# Designing a minibinder against a bacterial RNA-binding protein

The target is a bacterial RNA-binding protein.

Target sequence: MCQIRIKGHLGHRWTDWFESLTIILEEDGNTLLTGLVVDQAALYGILKKVRDLGMPLLSVNFVEAGPQDTSRE

Starting binder sequence: SDEEEEDIRFFAEILRIVVRQARRELRRKRRSGSLRRALKRILKLLLTLKNIFVNEFGDEELFEEILEAILAQ

Modelled complex:
């Protein structure tokens, strides 16, 4: 699971461009792109789309099954 | 080619961002119980970026040179 954060809020017209990712507009003025990326080439493609938007890339992170694991009980 | 060189420069910028965020996170967690978990996650991300670079450009030694140059900063 991948998390990509960019500076600025992504306009409505671009949200479909990242079909495989969930787009979260954060209160701090950033956009979080998060979701399952099927392979490593798809990750690079997403990062190139971010470059093409011209919005500064702030972070890239991998997130494994975390506190959302309901089997913890 | 000029296109490949631009792609490599963009990839180097991604690496700089990831290294900067890793250094900040590891500094913050230096005396915490979560340091080992953070290190494992960061190393996994760096390995993934290396695999993308090698798959896209076919030059593992160049990836290592770029990363070493960034780490020397």
């Amino acid at each position: 699971m991948c998390q990509i954060r960019i500076k600025g809020h992504l306009g409505h017209r671009w949200t479909d461009w990242f079909e495989s990712l969930t787009i979260i507009l954060e209160e701090d003025g950033n956009t979080l792109l998060t979701g399952l990326v099927v392979d490593q080439a798809a990750l690079y493609g997403i990062l190139k789309k971010v470059r093409d938007l011209g919005m500064p890339l702030l972070s890239v992170n991998f997130v494994e099954a975390g506190p959302q694991d309901t089997s913890r009980e | 080619s000029d296109e490949e060189e631009e792609d490599i420069r963009f990839f180097a910028e991604i690496l700089r961002i990831v290294v900067r965020q890793a250094r900040r996170e590891l500094r913050r967690k230096r005396r915490s119980g979560s340091l080992r978990r953070a290190l494992k996650r960061i190393l996994k991300l760096l390995l993934t970026l290396k695999n993308i670079f090698v798959n896209e450009f076919g030059d593992e030694e160049l990836f290592e040179e770029i990363l070493e140059a960034i780490l020397a900063q």

Every structure and outcome here is a prediction, drawn from assessing computer-modelled interfaces rather than from measurement.

## 1. E56D

Problem: Binder Glu56, on helix 2, rests against target Tyr44. What happens when E56D shortens it but keeps its charge?

Solution: The modelled interface deteriorates, so the starting design remains the parent sequence, which only an improvement replaces. Asp56 still touches target Tyr44, leaving the decline unexplained by contacts.

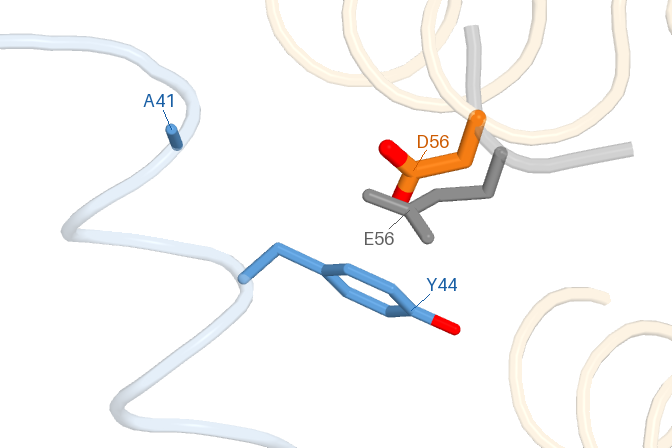
E56D is shown with the old side chain in gray, the new one in orange, and target Ala41 and Tyr44 in blue. Throughout, dashed lines are the polar contacts of just the one model drawn; the text follows the consensus of the predictions, so the two can differ.

## 2. I14R, R41V and E56R

Problem: Binder Ile14, on helix 1, touches target Leu47, Arg41 hydrogen-bonds to target Asn61, and Glu56 meets target Tyr44. What follows from I14R, R41V and E56R?

Solution: The modelled interface deteriorates sharply, and no reliable binding arrangement emerges. Burying arginine's charge beside a leucine is a plausible cause, though any of the edits could contribute.

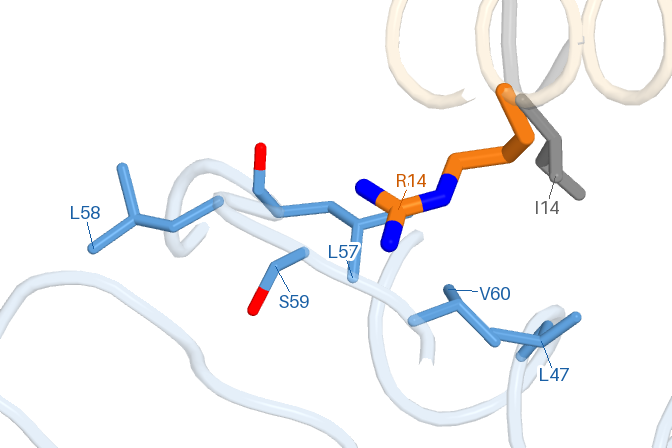
I14R is overlaid on the parent sequence's pose, near target Leu47, Leu57 and Val60.

## 3. K44R and T48P

Problem: Binder Lys44 touches target Phe62 and forms a salt bridge with target Glu64, while Thr48 meets target Gln40 and Phe62. How do K44R and T48P fare?

Solution: Together they make the modelled interface deteriorate. Arg44 keeps the salt bridge, but neither new residue lies against target Phe62, and Pro48 only grazes target Gln40 and Leu43. The lost packing may matter, as may proline's tendency to disturb a helix.

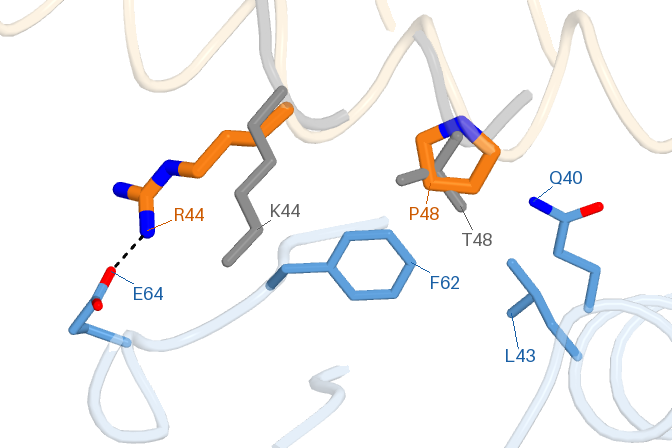
T48P and K44R appear with target Gln40, Leu43, Phe62 and Glu64.

## 4. E6W, I17M and R41M

Problem: Binder Glu6 brushes target Arg51, Ile17 touches target Leu57, and Arg41 hydrogen-bonds to target Asn61. What do E6W, I17M and R41M do?

Solution: The modelled interface deteriorates. Trp6 remains peripheral, Met17 spreads along target Leu57 to Val60, and Met41 along target Phe62 to Glu64. Arg41's hydrogen bond is gone, however, and binder Gln21 loses its contact with target Ser59 and its bond to the Val60 backbone. Broader packing apparently cannot repay these losses.

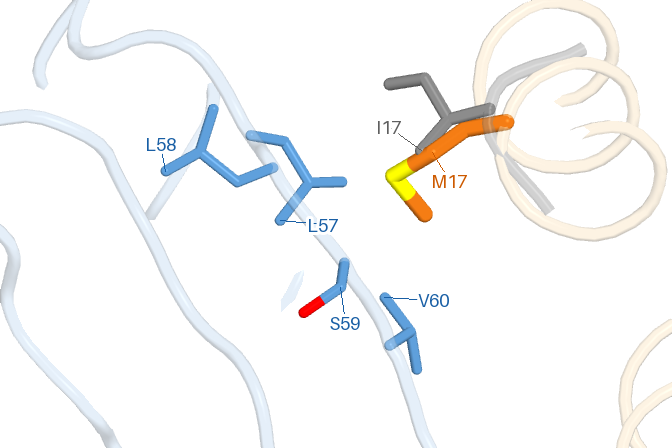
I17M sits beside target Leu57, Leu58, Ser59 and Val60.

## 5. F10L and L45K

Problem: Binder Phe10 lies against Tyr44, Leu47, Lys48 and Arg51 on a target helix, and Leu45 against Val60 and Phe62 on a target strand. Where do F10L and L45K lead?

Solution: Deterioration of the modelled interface is severe, and the binder cannot be placed with confidence. Both removing an aromatic ring and bringing charge into a nonpolar patch could be responsible.

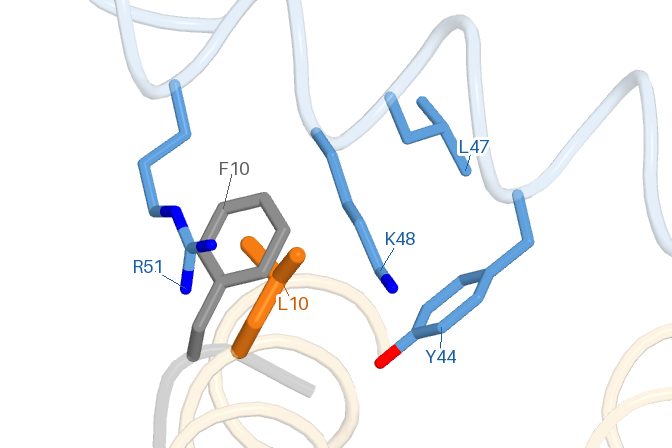
F10L is drawn with target Tyr44, Leu47, Lys48 and Arg51.

## 6. D7S, R41V and I52F

Problem: Binder Asp7 forms a salt bridge with target Arg51, Arg41 hydrogen-bonds to target Asn61, and Ile52 nestles among target Gln40, Leu43 and Tyr44. What comes of D7S, R41V and I52F?

Solution: The modelled interface deteriorates greatly, leaving no dependable pose. Lost polar interactions and crowding by the new ring are both candidates, which this design cannot separate.

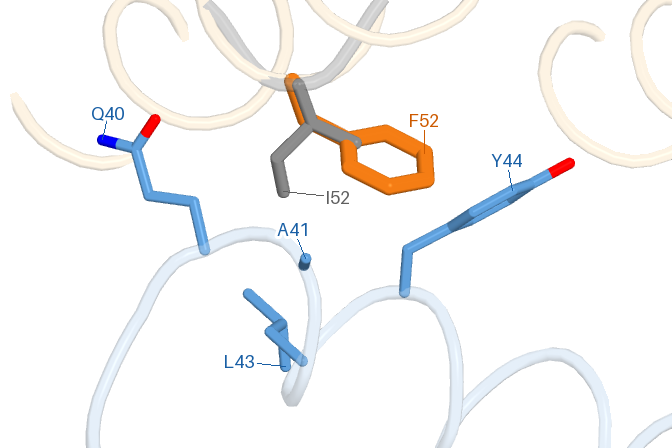
I52F is superimposed on the parent sequence's pose, beside target Gln40, Leu43 and Tyr44.

## 7. V18F

Problem: Binder Val18 only just reaches target Val60. What happens when V18F puts a larger nonpolar group there?

Solution: This edit alone makes the modelled interface deteriorate steeply, and the binder's placement becomes uncertain. The ring probably does not fit: a light contact need not mean spare room.

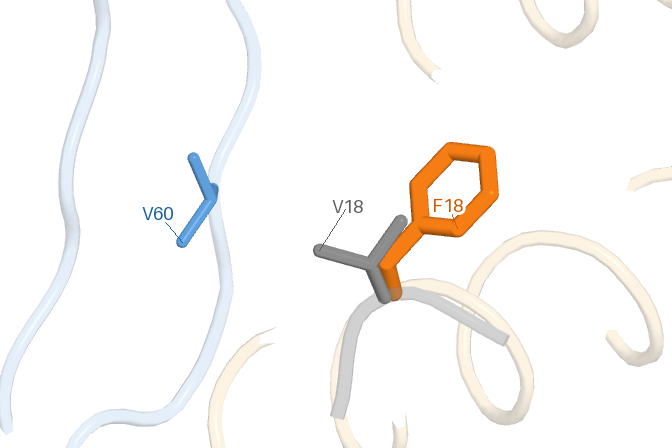
V18F appears next to target Val60.

## 8. I14L

Problem: Binder Ile14 touches target Leu47. I14L keeps its size and moves its branch point. Does the interface notice?

Solution: It does: the modelled interface deteriorates. Leu14 meets target Val60 instead, and binder Gln21 loses its hydrogen bond to that residue's backbone. The altered branching seems to redirect the side chain and unsettle a nearby interaction.

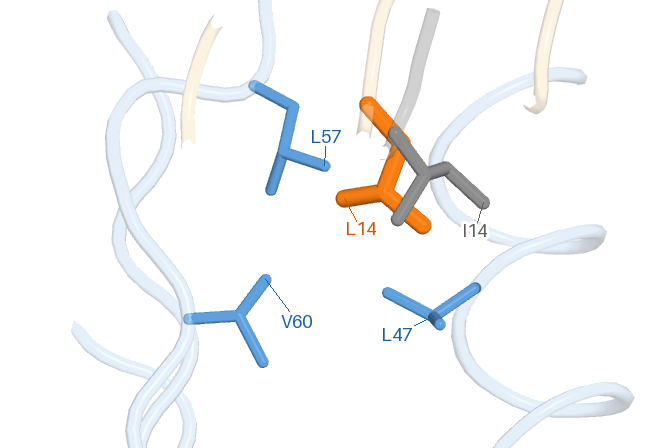
I14L is shown among target Leu47, Leu57 and Val60.

## 9. F10D and T48Y

Problem: Binder Phe10 covers the target helix around Leu47, and Thr48 touches target Gln40 and Phe62. What should we expect from F10D with T48Y?

Solution: The modelled interface deteriorates heavily, with no trustworthy pose to inspect. Aspartate likely cannot replace the ring's broad nonpolar surface, and tyrosine may be too bulky for threonine's place.

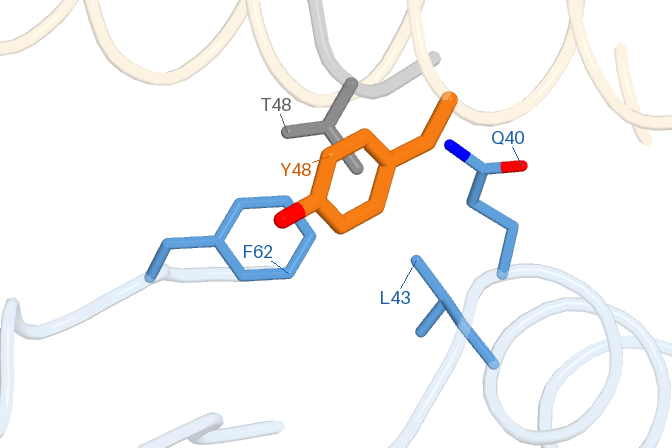
T48Y is pictured with target Gln40, Leu43 and Phe62.

## 10. I52Y

Problem: Binder Ile52 contacts target Gln40, Leu43 and Tyr44. How does I52Y fare on its own?

Solution: A large deterioration of the modelled interface follows, and the docking is unresolved. Alongside design 6, this suggests that the site suits a compact aliphatic side chain better than a ring.

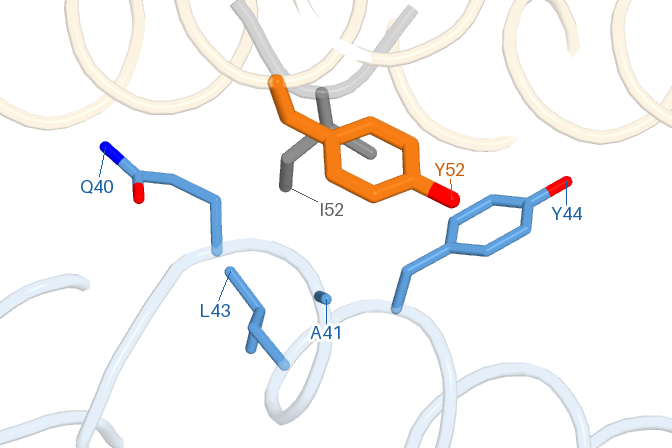
I52Y faces target Gln40, Ala41, Leu43 and Tyr44.

## 11. Q21I

Problem: Binder Gln21 touches target Ser59 and hydrogen-bonds to the backbone of target Val60. What does the nonpolar replacement Q21I bring?

Solution: The modelled interface deteriorates drastically, and no convincing complex is predicted. Isoleucine's side chain cannot hydrogen-bond, so it may leave the target's backbone without a polar partner.

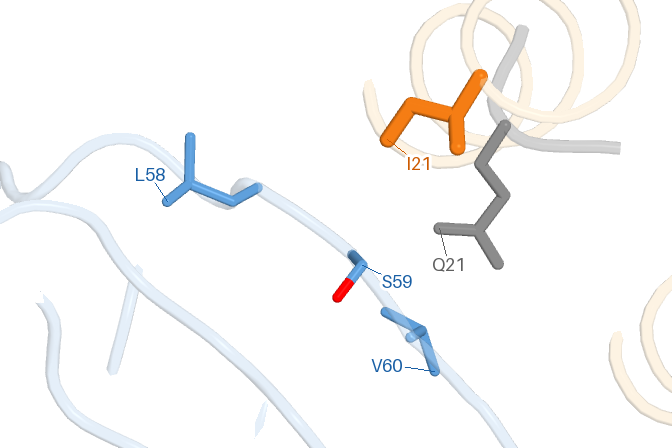
Q21I lies alongside target Leu58, Ser59 and Val60.

## 12. F10I

Problem: Binder Phe10 meets target Tyr44, Leu47, Lys48 and Arg51. What if F10I, with no other edit, swaps its ring for a branched nonpolar group?

Solution: The modelled interface deteriorates severely, leaving the binder's position in doubt. Being hydrophobic appears insufficient here; the site probably needs the reach and flat face of a ring.

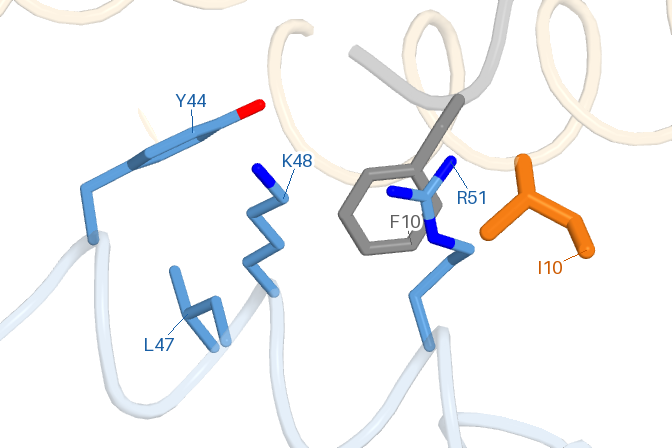
F10I is seen with target Tyr44, Leu47, Lys48 and Arg51.

## 13. Q21N

Problem: Binder Gln21 reaches target Ser59 and the Val60 backbone. What happens when Q21N carries the same amide on a shorter side chain?

Solution: The modelled interface improves, and Q21N enters the parent sequence. Asn21 hydrogen-bonds to the backbone of target Leu58 instead. Unlike isoleucine, it still offers the strand a polar partner, perhaps with better geometry or less flexibility than glutamine.

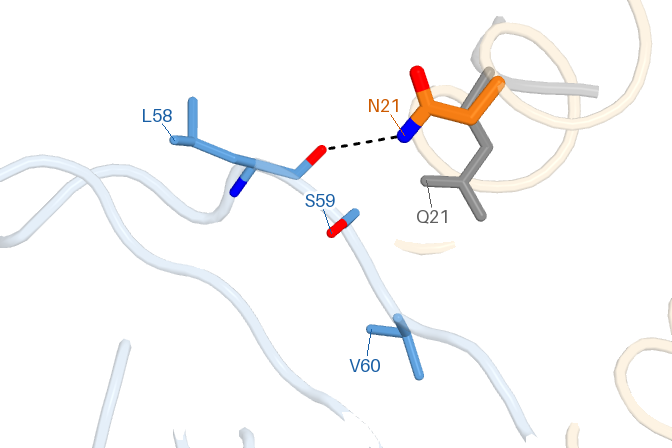
Q21N is displayed beside target Leu58, Ser59 and Val60.

## 14. E6Q and D7W

Problem: Binder Glu6 skims target Arg51, while Asp7 forms a salt bridge with it. What results when E6Q and D7W remove both charges?

Solution: The modelled interface deteriorates sharply. Gln6 stays marginal, while Trp7 settles on target Tyr44, Leu47 and Lys48. Binder Phe10 loses target Leu47 and Lys48, and binder Phe11 loses target Tyr44. Tryptophan seems to displace its neighbours as well as forfeiting the salt bridge.

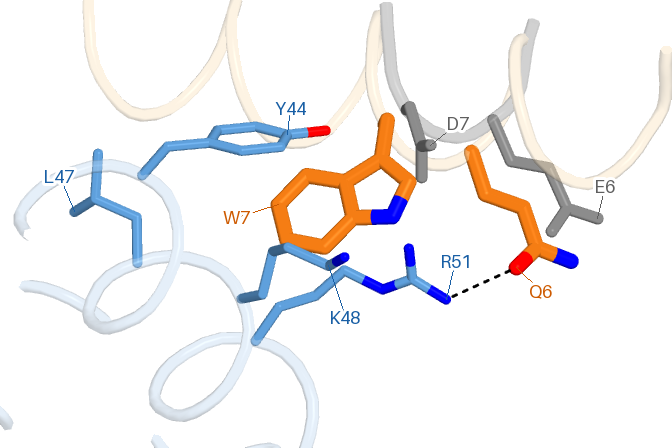
D7W and E6Q appear with target Tyr44, Leu47, Lys48 and Arg51.

## 15. S34P and R37L

Problem: Binder Ser34 and Arg37, on helix 2, make no lasting contact with the target. What effect do S34P and R37L have?

Solution: The modelled interface is essentially unchanged, and neither edit is kept. The new residues also lack persistent target contacts, which probably explains the tolerance.

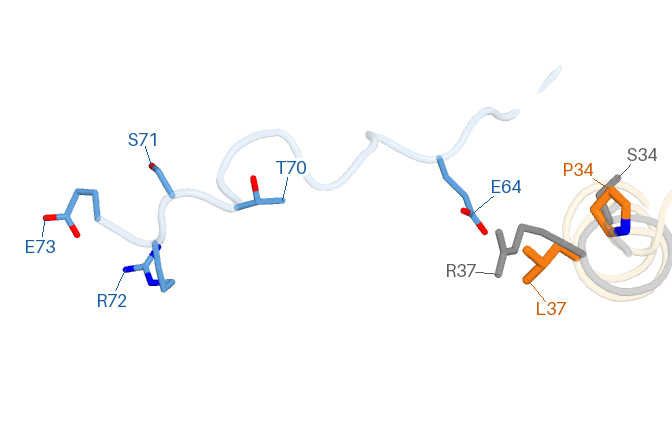
R37L and S34P are drawn with target Glu64 and Thr70 through Glu73.

## 16. F10W, F11M and N55T

Problem: Binder Phe10 now touches target Leu47, Lys48 and Arg51, Phe11 touches target Tyr44, and Asn55 has no regular target partner. How do F10W, F11M and N55T fare?

Solution: With these edits the modelled interface improves, and all join the parent sequence. Trp10 lies against target Leu47, Arg51 and Leu57 and hydrogen-bonds to the Leu47 backbone. Met11 retains target Tyr44, and Thr55 stays unengaged. Tryptophan, a broad ring with a hydrogen-bond donor, is a plausible contributor, but no design isolates it.

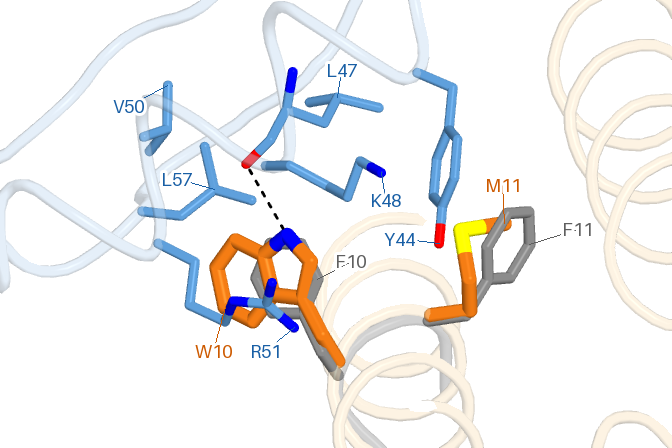
F10W and F11M are shown with target Tyr44, Leu47, Arg51 and Leu57.

## 17. I17L, R41N and L45R

Problem: Binder Ile17 touches target Leu57, Arg41 engages target Asn61 and Phe62, and Leu45 covers target Val60 and Phe62. What follows from I17L, R41N and L45R?

Solution: The modelled interface deteriorates greatly. Leu17 spans target Leu57 to Ser59, Asn41 disengages, and Arg45 leaves target Val60, hydrogen-bonding to target Asn61 while still touching Phe62. Binder Asp7 gains a bond to target Tyr44 and Leu49 reaches target Phe62, but binder Lys44 and Thr48 lose target Phe62 and Gln40, respectively. The gains may not offset putting charge on a nonpolar patch.

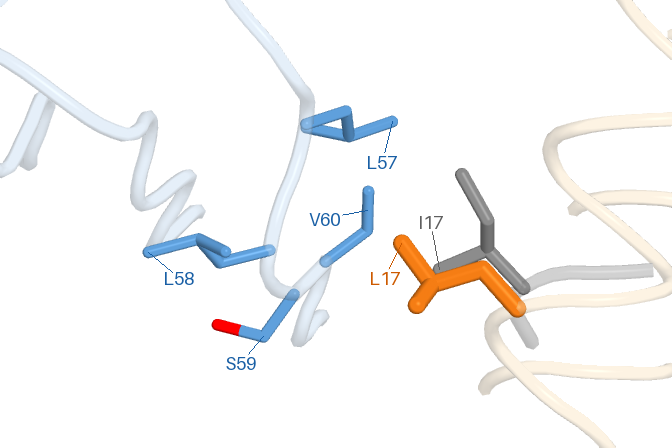
I17L is pictured near target Leu57, Leu58, Ser59 and Val60.

## 18. D2P and I14V

Problem: Binder Asp2 has no consistent target contact, while Ile14 now touches target Leu47 and Leu57. What do D2P and I14V do?

Solution: The modelled interface improves, so the parent sequence takes both edits. Pro2 stays clear of the target, and Val14 keeps the same partners. Binder Asp7 gains a hydrogen bond to target Tyr44, binder Phe57 reaches that ring, and Met11 meets target Leu47, although Thr48 loses target Gln40. Valine preserves the branching that leucine changes, and its smaller size may let neighbours settle closer. Pro2 could also contribute at the helix's start.

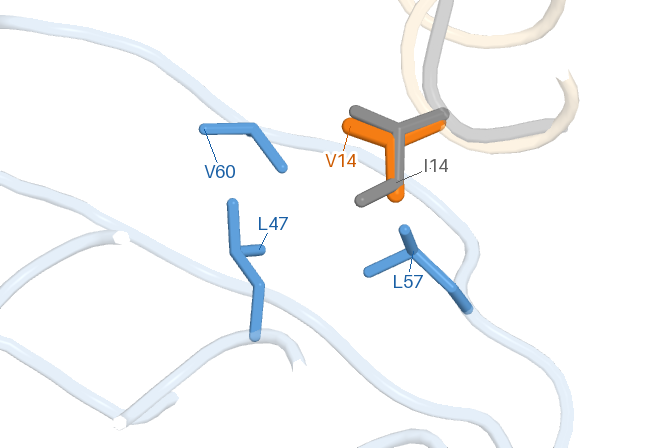
I14V sits among target Leu47, Leu57 and Val60.

## 19. D7R, S34A and L45R

Problem: Binder Asp7 bonds with target Tyr44 and Arg51, Ser34 has no stable target partner, and Leu45 rests on target Val60 and Phe62. Where do D7R, S34A and L45R lead?

Solution: The modelled interface deteriorates steeply. Arg7 brings positive charge close to target Arg51, and Ala34 remains unengaged. Arg45 shifts to target Asn61 and Phe62, while binder Arg41 and Lys44 lose that ring. Repulsion and disrupted packing probably both contribute.

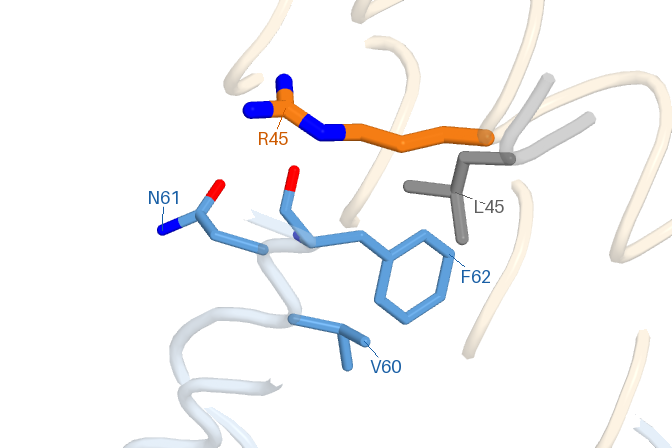
L45R appears beside target Val60, Asn61 and Phe62.

## What the target wants

Design 18 is the best overall, carrying D2P, F10W, F11M, I14V, Q21N and N55T. Its modelled interface is confidently predicted and greatly improved over the start.

Final binder sequence: SPEEEEDIRWMAEVLRIVVRNARRELRRKRRSGSLRRALKRILKLLLTLKNIFVTEFGDEELFEEILEAILAQ

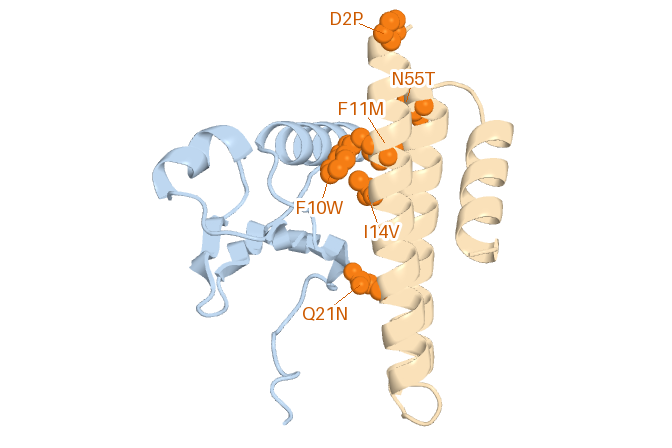
The whole final complex shows the target in pale blue, the binder in pale orange, and side chains that differ from the start as orange spheres.

On binder helix 1, the predictions favor an aromatic residue at position 10, where tryptophan meets target Leu47, Val50, Arg51 and Leu57. They favor valine or isoleucine at 14, a small residue at 18, and an amide at 21, preferably asparagine, to bond with the target strand's backbone. Asp7 complements target Arg51, while Met11 covers target Tyr44 and Leu47.

On binder helix 2, they favor keeping Ile52 and Glu56 against target Tyr44. Binder Arg41, Lys44, Leu45 and Thr48 surround target Phe62 and also seem worth keeping, though the evidence for them, as for Asp7, comes from combined edits.

The predictions disfavor rings at binder positions 18 and 52, losing the ring at 10, and a nonpolar side chain at 21. More tentatively, they argue against positive charge at 7, 14 or 45, and against extra packing that costs an existing hydrogen bond or salt bridge.